Mutations in a minibinder designed against a bacterial transcriptional repressor

Target, a transcriptional repressor from Bacteria candidate phyla (possibly a single domain): MKRFFSKKEGMSTLAKIWEDHLRARGYRLTKARRAVLETMASETGHRTPEEIHRQARWRYRKLGLVTVYRTLALLERLNLVQRVHQGKMRCHSFAAVRLEKGHHHQLICRTCGHVEEFPDCALDRTLRKLQARTGFAIESHHLEVVGQCPKCQ

Starting minibinder, 94 residues: GNEEKVKLRFTFKVPVKYKGKLKRITAKARVWEEDGLINAIISLRLDGKKVIYVYVYKGDRWELFYVSNPSEESISIIDKLQKIVARKYKKLLQ

Backbone model:
């Protein structure tokens, strides 16, 4: 099956914003770094570094896994991706930060590690009140709620 | 091509308790510094499986960023590995 027939599709709006952000701060956009950046920007959801590596190799076949780790660390430092907990063993996956919307709100079972995402409707109102009271231009937030899932009760 | 600047490379042994026995496992570490980001990547093998630890320097401390193939054994040494990296990096700066 030929799934690479199309050329690299046009850069997503998020990927362009990220590239501009990196350039403005003087960071180099190597082929390897760009492949990881575009892979992270092109999909929603969270992925492990190994999954990201497999996907980004479609954009750059020479991409090494170490480069993926280091690029993710840079993007997380710049608040362009966030670490998402997976289970209780301190294993992480990574998701792109979406600037115009709330981010992952996670309900995490402390016993089995089950993760459930939930909408932020009520939190949006609270954040608007906080912004009004403090004058902060709120750009992002992250929320983890820890408890026990029904199976572990 | 796009080789990173390796600031420090070292090998060491770390004790790990596995199936009730204390084993001294060889670990290889590299510390990179690029674009103001300082990280350390440590690799070792536990029961035939490669385990990679990624630490990031936060200006006053090292923090775990990622561990591949987590297990009770590999998690048990996270803090010990962090201390070793911190000590080696501090000596490099002197």
């Amino acid at each position: 099956m030929k799934r690479f027939f199309s050329k690299k599709e046009g850069m997503s709006t998020l990927a362009k914003i990220w590239e501009d952000h990196l350039r403005a701060r003087g960071y180099r956009l190597t082929k390897a770094r760009r492949a990881v950046l575009e892979t992270m920007a092109s999909e929603t959801g969270h992925r492990t570094p190994e999954e990201i590596h497999r996907q980004a190799r479609w954009r750059y076949r020479k991409l090494g896994l170490v480069t993926v780790y280091r690029t993710l660390a840079l993007l997380e430092r710049l608040n362009l991706v966030q670490r998402v907990h997976q289970g209780k063993m301190r294993c992480h996956s990574f998701a792109a930060v979406r600037l115009e919307k709330g981010h992952h709100h996670q309900l995490i079972c402390r016993t089995c590690g089950h993760v459930e995402e939930f909408p932020d409707c009520a939190l949006d109102r609270t954040l608007r009140k906080l912004q009004a009271r403090t004058g902060f231009a709120i750009e992002s937030h992250h929320l983890e709620v820890v408890g026990q899932c029904p199976k572990c009760q | 091509g796009n080789e990173e600047k390796v600031k420090l490379r070292f090998t060491f042994k770390v004790p790990v308790k596995y199936k009730g026995k204390l084993k001294r496992i060889t670990a290889k570490a590299r510390v990179w510094e690029e674009d103001g980001l300082i990280n350390a990547i440590i690799s070792l093998r536990l029961d035939g499986k490669k385990v990679i630890y990624v630490y990031v320097y936060k200006g006053d401390r090292w923090e775990l960023f990622y561990v591949s193939n987590p297990s009770e054994e590999s998690i048990s040494i996270i803090d010990k590995l962090q201390k070793i990296v911190a000590r080696k990096y501090k000596k490099l700066l002197q």

The site comprises a helical stretch of the target from Val66 to Arg77, with Tyr27, Arg28 and Arg33 forming one neighbouring patch and Pro49, Glu50, Arg83 and residues from Met89 to Phe94 another. The binder meets it mainly through its strands and their loops. All structures and outcomes are computed rather than measured, each effect reflecting how a predicted interface scores. Every variant is made from the running best, initially the starting design.

(1) S71M scores far below the starting design. Binder Ser71 lies in a loop and only grazes target Met89; with methionine there, the complex cannot be modelled with confidence. The longer side chain may not fit, but so slight a contact does not explain so large a drop.

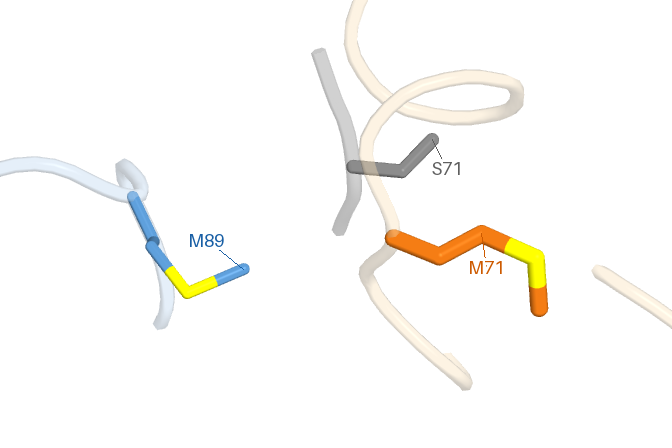
S71M beside target Met89, with the old side chain in gray, the new one in orange and the target in blue. These views use one predicted model apiece and draw its polar contacts as dashes; a bond that most other predictions lack is treated as absent in the text.

(2) L37F+V54I+K58H+S68R is expected to be a weaker binder than the starting design. On the binder's strands, Leu37 rests against target Ala73 and Leu74, and Val54 against target Tyr69, while loop residues Lys58 and Ser68 are peripheral. The variant has no reliable placement. Larger side chains could crowd the target helix, although no single mutation can be blamed.

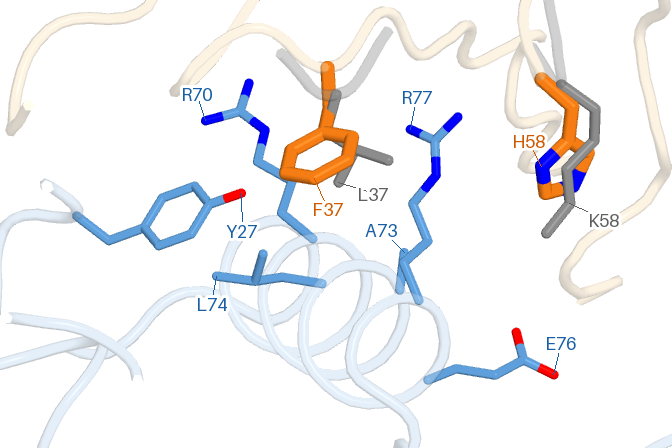
L37F and K58H with target Tyr27, Arg70, Ala73, Leu74, Glu76 and Arg77.

(3) L64F scores far above the starting design and becomes the running best. In the binder's fifth strand, Leu64 offers a backbone hydrogen bond to target Arg83. Phenylalanine keeps that bond and also lies against target Arg90. An aromatic face suits the long, flat-ended arginine side chain, which plausibly explains the gain. Elsewhere, binder Leu37 trades target Ala73 for Tyr27, and binder Tyr66 reaches target Phe94.

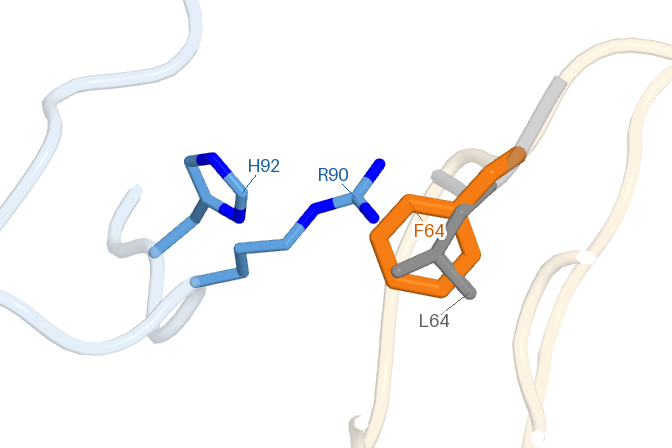
L64F with target Arg90 and His92.

(4) E4D+W32F+I52T+P70A is expected to be a stronger binder than the running best, and all four mutations are carried forward. The smaller binder residues keep their predecessors' partners: Phe32 covers target Val66 and Arg70, Thr52 meets target Tyr69, and Ala70 meets target Cys91. Binder position 4 has no steady contact in either design. Binder Asn2 gains a hydrogen bond to target Thr67, and binder Ile41 gains contact with target Tyr69. Reduced bulk may let the sheet settle closer, but the credit belongs to the set.

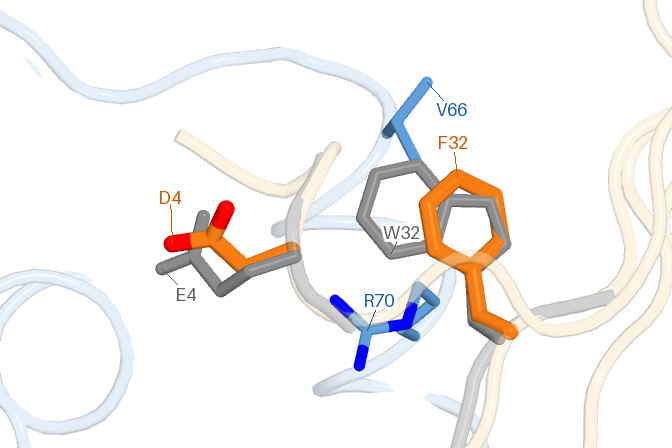
W32F and E4D with target Val66 and Arg70.

(5) R30Y+V54I+I78W scores far below the running best. Ile78, in the binder's helix, leans on target Arg90, whereas tryptophan finds no lasting partner; nor does binder Tyr30. Binder Ile54 still meets target Tyr69, but binder Ile41 loses it. Poorer packing at both places may contribute.

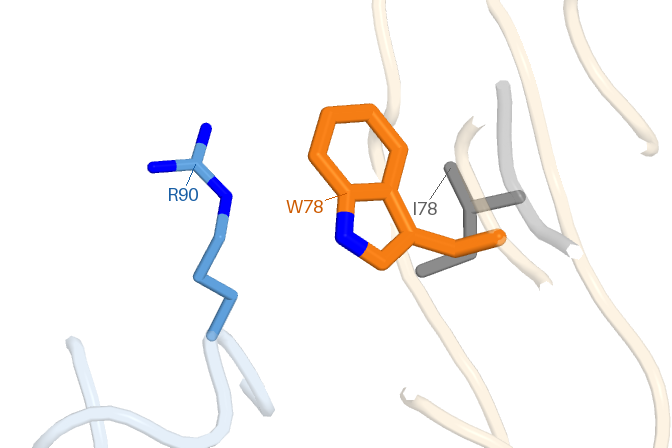
I78W with target Arg90.

(6) K5Q+D35Q+N39W+V54M is expected to be a much weaker binder. In the running best, the binder's loop residue Asp35 forms salt bridges with target Arg28 and Arg33, and binder Asn39 lies against target Arg70. The variant is not confidently docked. Neutral glutamine cannot form those bridges, and tryptophan and methionine add bulk facing the target helix. Either could outweigh any relief from removing binder Lys5, a positive charge near target Arg28.

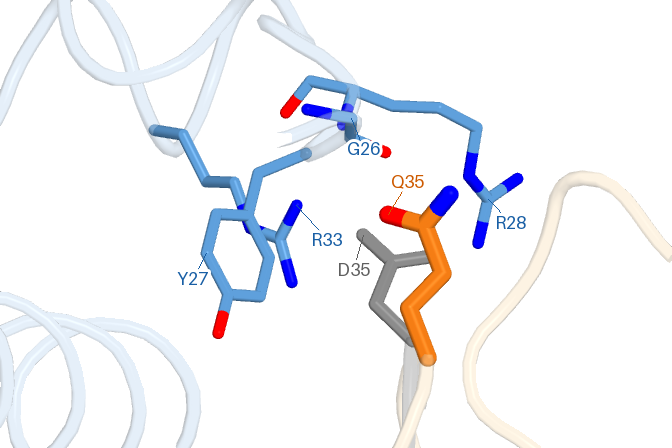
D35Q, laid onto the earlier design's pose, with target Gly26, Tyr27, Arg28 and Arg33.

(7) N39W+S71M+I78Q scores far below the running best. Binder Asn39 and Ile78 normally rest on target Arg70 and Arg90, respectively, but the variant yields no trustworthy complex. S71M was already damaging alone in variant 1, so the effects of the bulky tryptophan and polar glutamine cannot be separated from it.

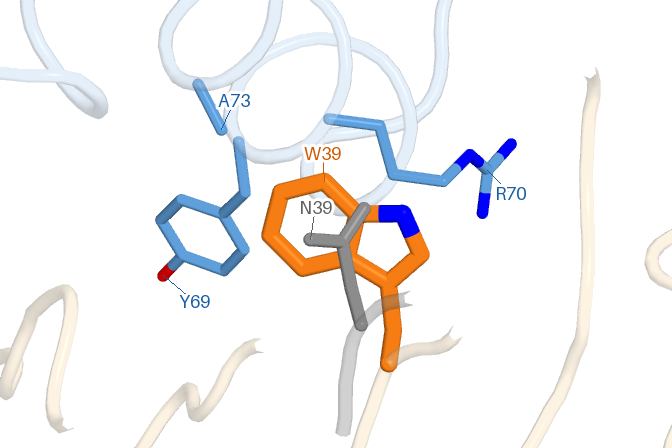
N39W with target Tyr69, Arg70 and Ala73.

(8) With N2I+T52V+V54Y+F65N, the design is expected to be a far weaker binder. Binder Phe65 sits among target Leu72, Ala73, Glu76, Arg83 and Phe94, a pocket that small, polar asparagine would probably fill poorly. Isoleucine also cannot reproduce the side-chain hydrogen bonding of binder Asn2, and binder Tyr54 may crowd target Tyr69. These remain inferences, since the variant's position on the target is uncertain.

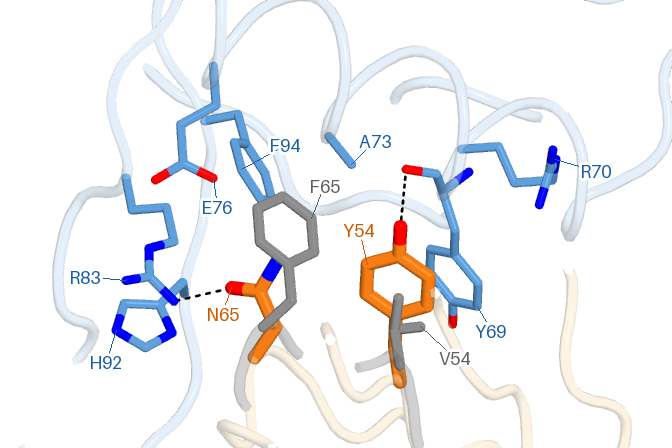
F65N and V54Y with target residues including Tyr69, Ala73, Glu76, Arg83 and Phe94.

(9) N2D scores about level with the running best and is not kept. Near the binder's amino terminus, aspartate preserves the hydrogen bond to target Thr67 and adds a salt bridge to target Arg70, while binder Ile75 loses target Met89. An extra ion pair in a loop may be worth little where water competes for both charges.

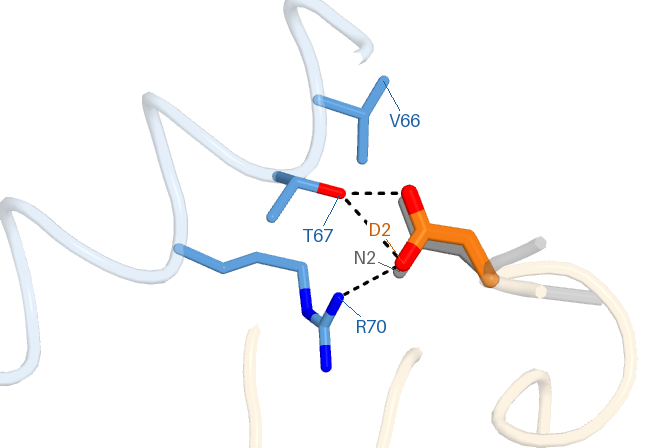
N2D with target Val66, Thr67 and Arg70.

(10) K5E+L37P+F65Y+I78V scores below the running best. Binder Tyr65 gains a hydrogen bond to target Glu76 but gives up target Leu72, and the shorter Val78 no longer holds target Arg90. Binder Pro37 still meets the target helix, although proline generally suits strands poorly, and nearby Glu34 loses its salt bridges to target Arg33 and Arg70. Together, these losses seem to outweigh the new contacts.

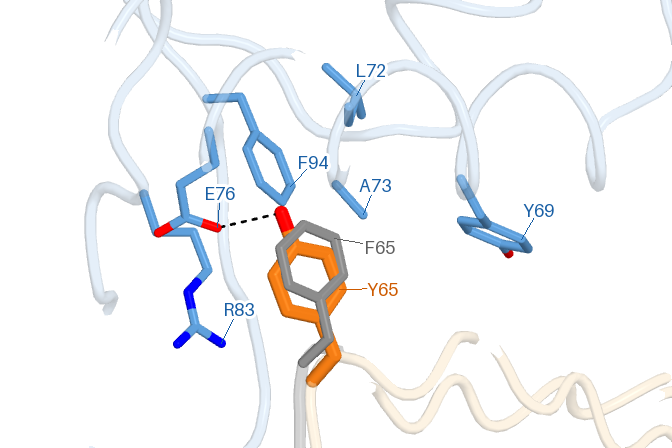
F65Y with target Tyr69, Leu72, Ala73, Glu76, Arg83 and Phe94.

(11) E34D+D35E+A70S+I75V leaves predicted binding essentially unchanged, and the running best stands. Binder Glu34 bridges to target Arg28, Arg33 and Arg70, whereas the shorter Asp34 here only skims the last two. Binder Glu35 retains the bridges to target Arg28 and Arg33 and adds packing against Arg28, which may compensate. Binder Ser70 and Val75 make only faint contact around target Met89.

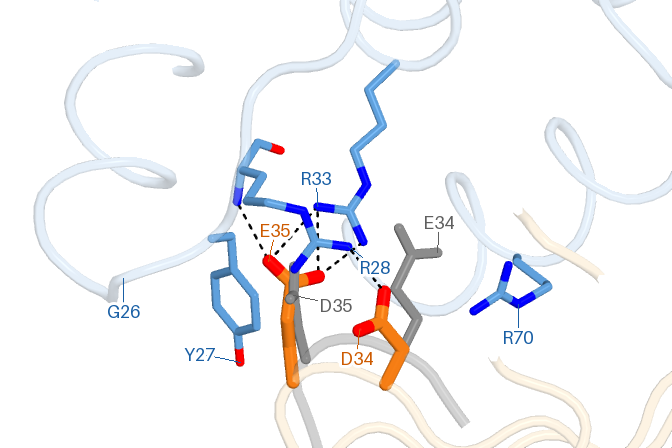
D35E and E34D with target Gly26, Tyr27, Arg28, Arg33 and Arg70.

(12) E34A+Y66L+I78V is expected to be a weaker binder. Alanine removes the salt bridges of binder Glu34. In the fifth strand, Leu66 keeps contact with target Pro49 and Tyr69 and meets Phe94, but lacks the tyrosine's hydrogen bond to target Glu50 and its contact with His92. Binder Val78 still reaches target Arg90 this time. The lost polar interactions are a plausible cause, though none is isolated.

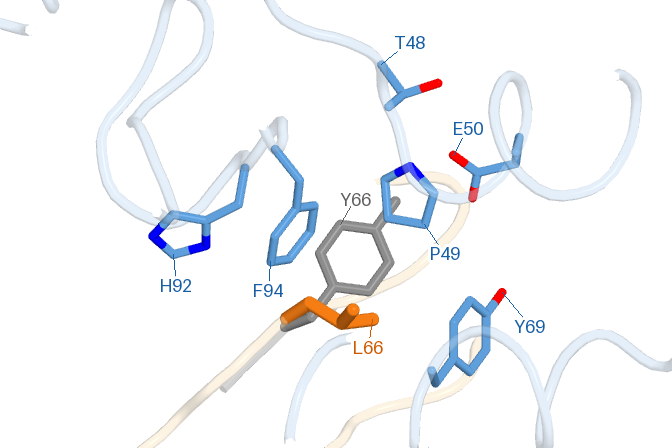
Y66L with target Thr48, Pro49, Glu50, Tyr69, His92 and Phe94.

(13) F32W+L37V+I41V+S71T scores far below the running best. Before mutation, binder Leu37 fits against target Tyr27, Leu74 and Arg77, and binder Ile41 against target Val66 and Tyr69; afterwards, no dependable arrangement emerges. Both valines shorten hydrophobic side chains on the third strand and may leave gaps, while Trp32 restores bulk on the second.

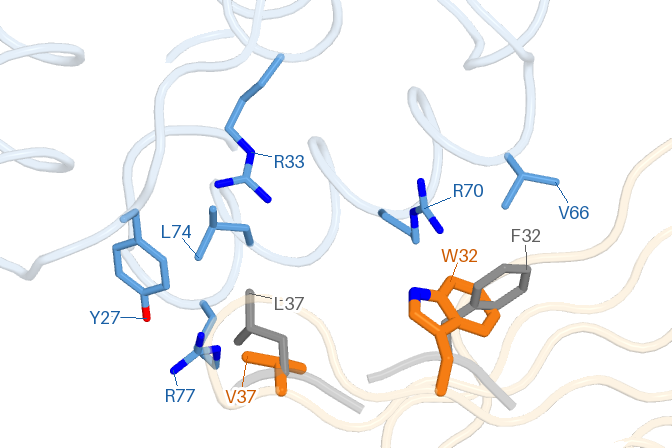
L37V and F32W with target Tyr27, Arg33, Val66, Arg70, Leu74 and Arg77.

(14) L37V alone is expected to be a much weaker binder. Again the binder cannot be placed with confidence, so this mutation could by itself account for variant 13. Valine is shorter than leucine and branches nearer the backbone, and it probably cannot reach between target Tyr27, Leu74 and Arg77. Shape appears to matter here, beyond hydrophobicity.

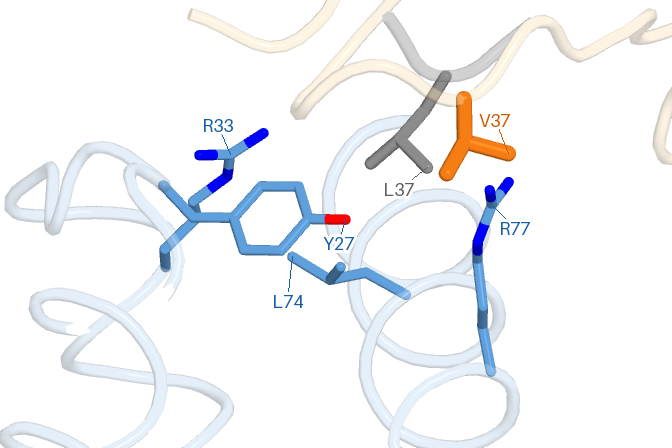
L37V, laid onto the earlier design's pose, with target Tyr27, Arg33, Leu74 and Arg77.

(15) E34D+D35E+N39T scores above the running best and replaces it. Binder Thr39 only brushes target Arg70 and Ala73, where Asn39 lay against Arg70. Unlike in variant 11, binder Asp34 keeps the salt bridges to target Arg28, Arg33 and Arg70. Binder Glu35 again adds packing against target Arg28, and binder Gly36 regains a backbone hydrogen bond to target Arg77. Threonine may leave room for the acidic pair to engage, but variant 11 also carries A70S+I75V, so the comparison does not isolate N39T.

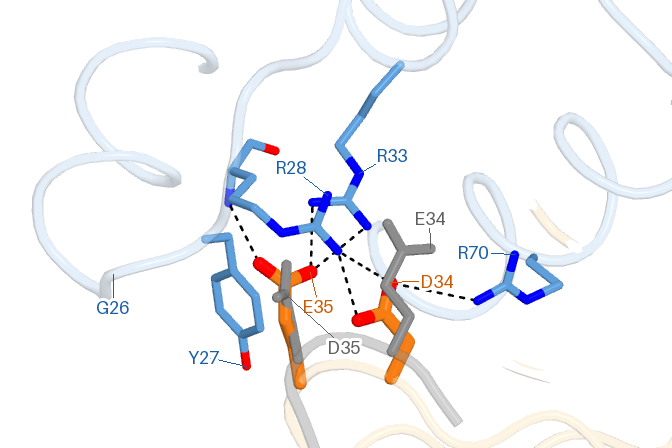
D35E and E34D beside target Gly26, Tyr27, Arg28, Arg33 and Arg70.

Variant 15 is the best design overall. It carries E4D+W32F+E34D+D35E+N39T+I52T+L64F+P70A, scores far above the starting design and has a confidently predicted interface.

Final sequence: GNEDKVKLRFTFKVPVKYKGKLKRITAKARVFEDEGLITAIISLRLDGKKVTYVYVYKGDRWEFFYVSNASEESISIIDKLQKIVARKYKKLLQ

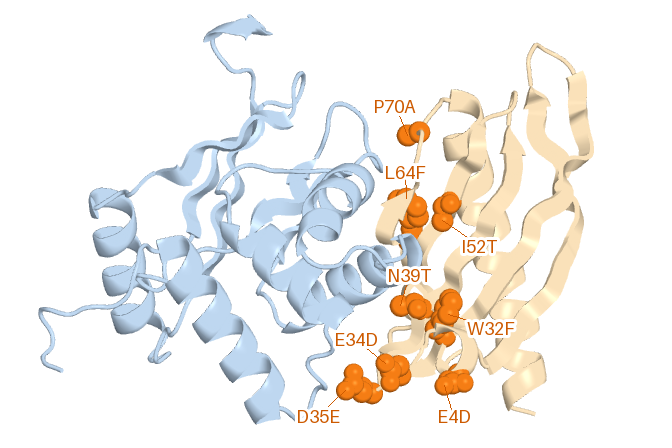
The whole final complex, with the target in pale blue, the binder in pale orange and side chains that differ from the start as orange spheres.

Against this target, the predictions favor an aromatic run on the binder's fifth strand: Phe64 against target Arg90, Phe65 in the pocket around target Leu72 and Phe94, and Tyr66 hydrogen bonded to target Glu50, with the strand's backbone bonded to target Arg83. Of these, only Phe64 is supported by a single mutation. They also favor acidic residues at binder positions 34 and 35, facing the target's Arg28, Arg33 and Arg70 cluster, and leucine at position 37 against target Leu74 and Arg77. With less certainty, binder Phe32, Thr39, Ile41, Thr52 and Val54 suit the target helix, and binder Ile78 suits target Arg90.

The clearest binder substitutions to avoid are valine at 37 and methionine at 71. Tryptophan at 39, larger residues at 54, neutral residues at 34 or 35 and replacements of Phe65, Tyr66 or Ile78 appear only in lower-scoring variants, but always alongside other mutations.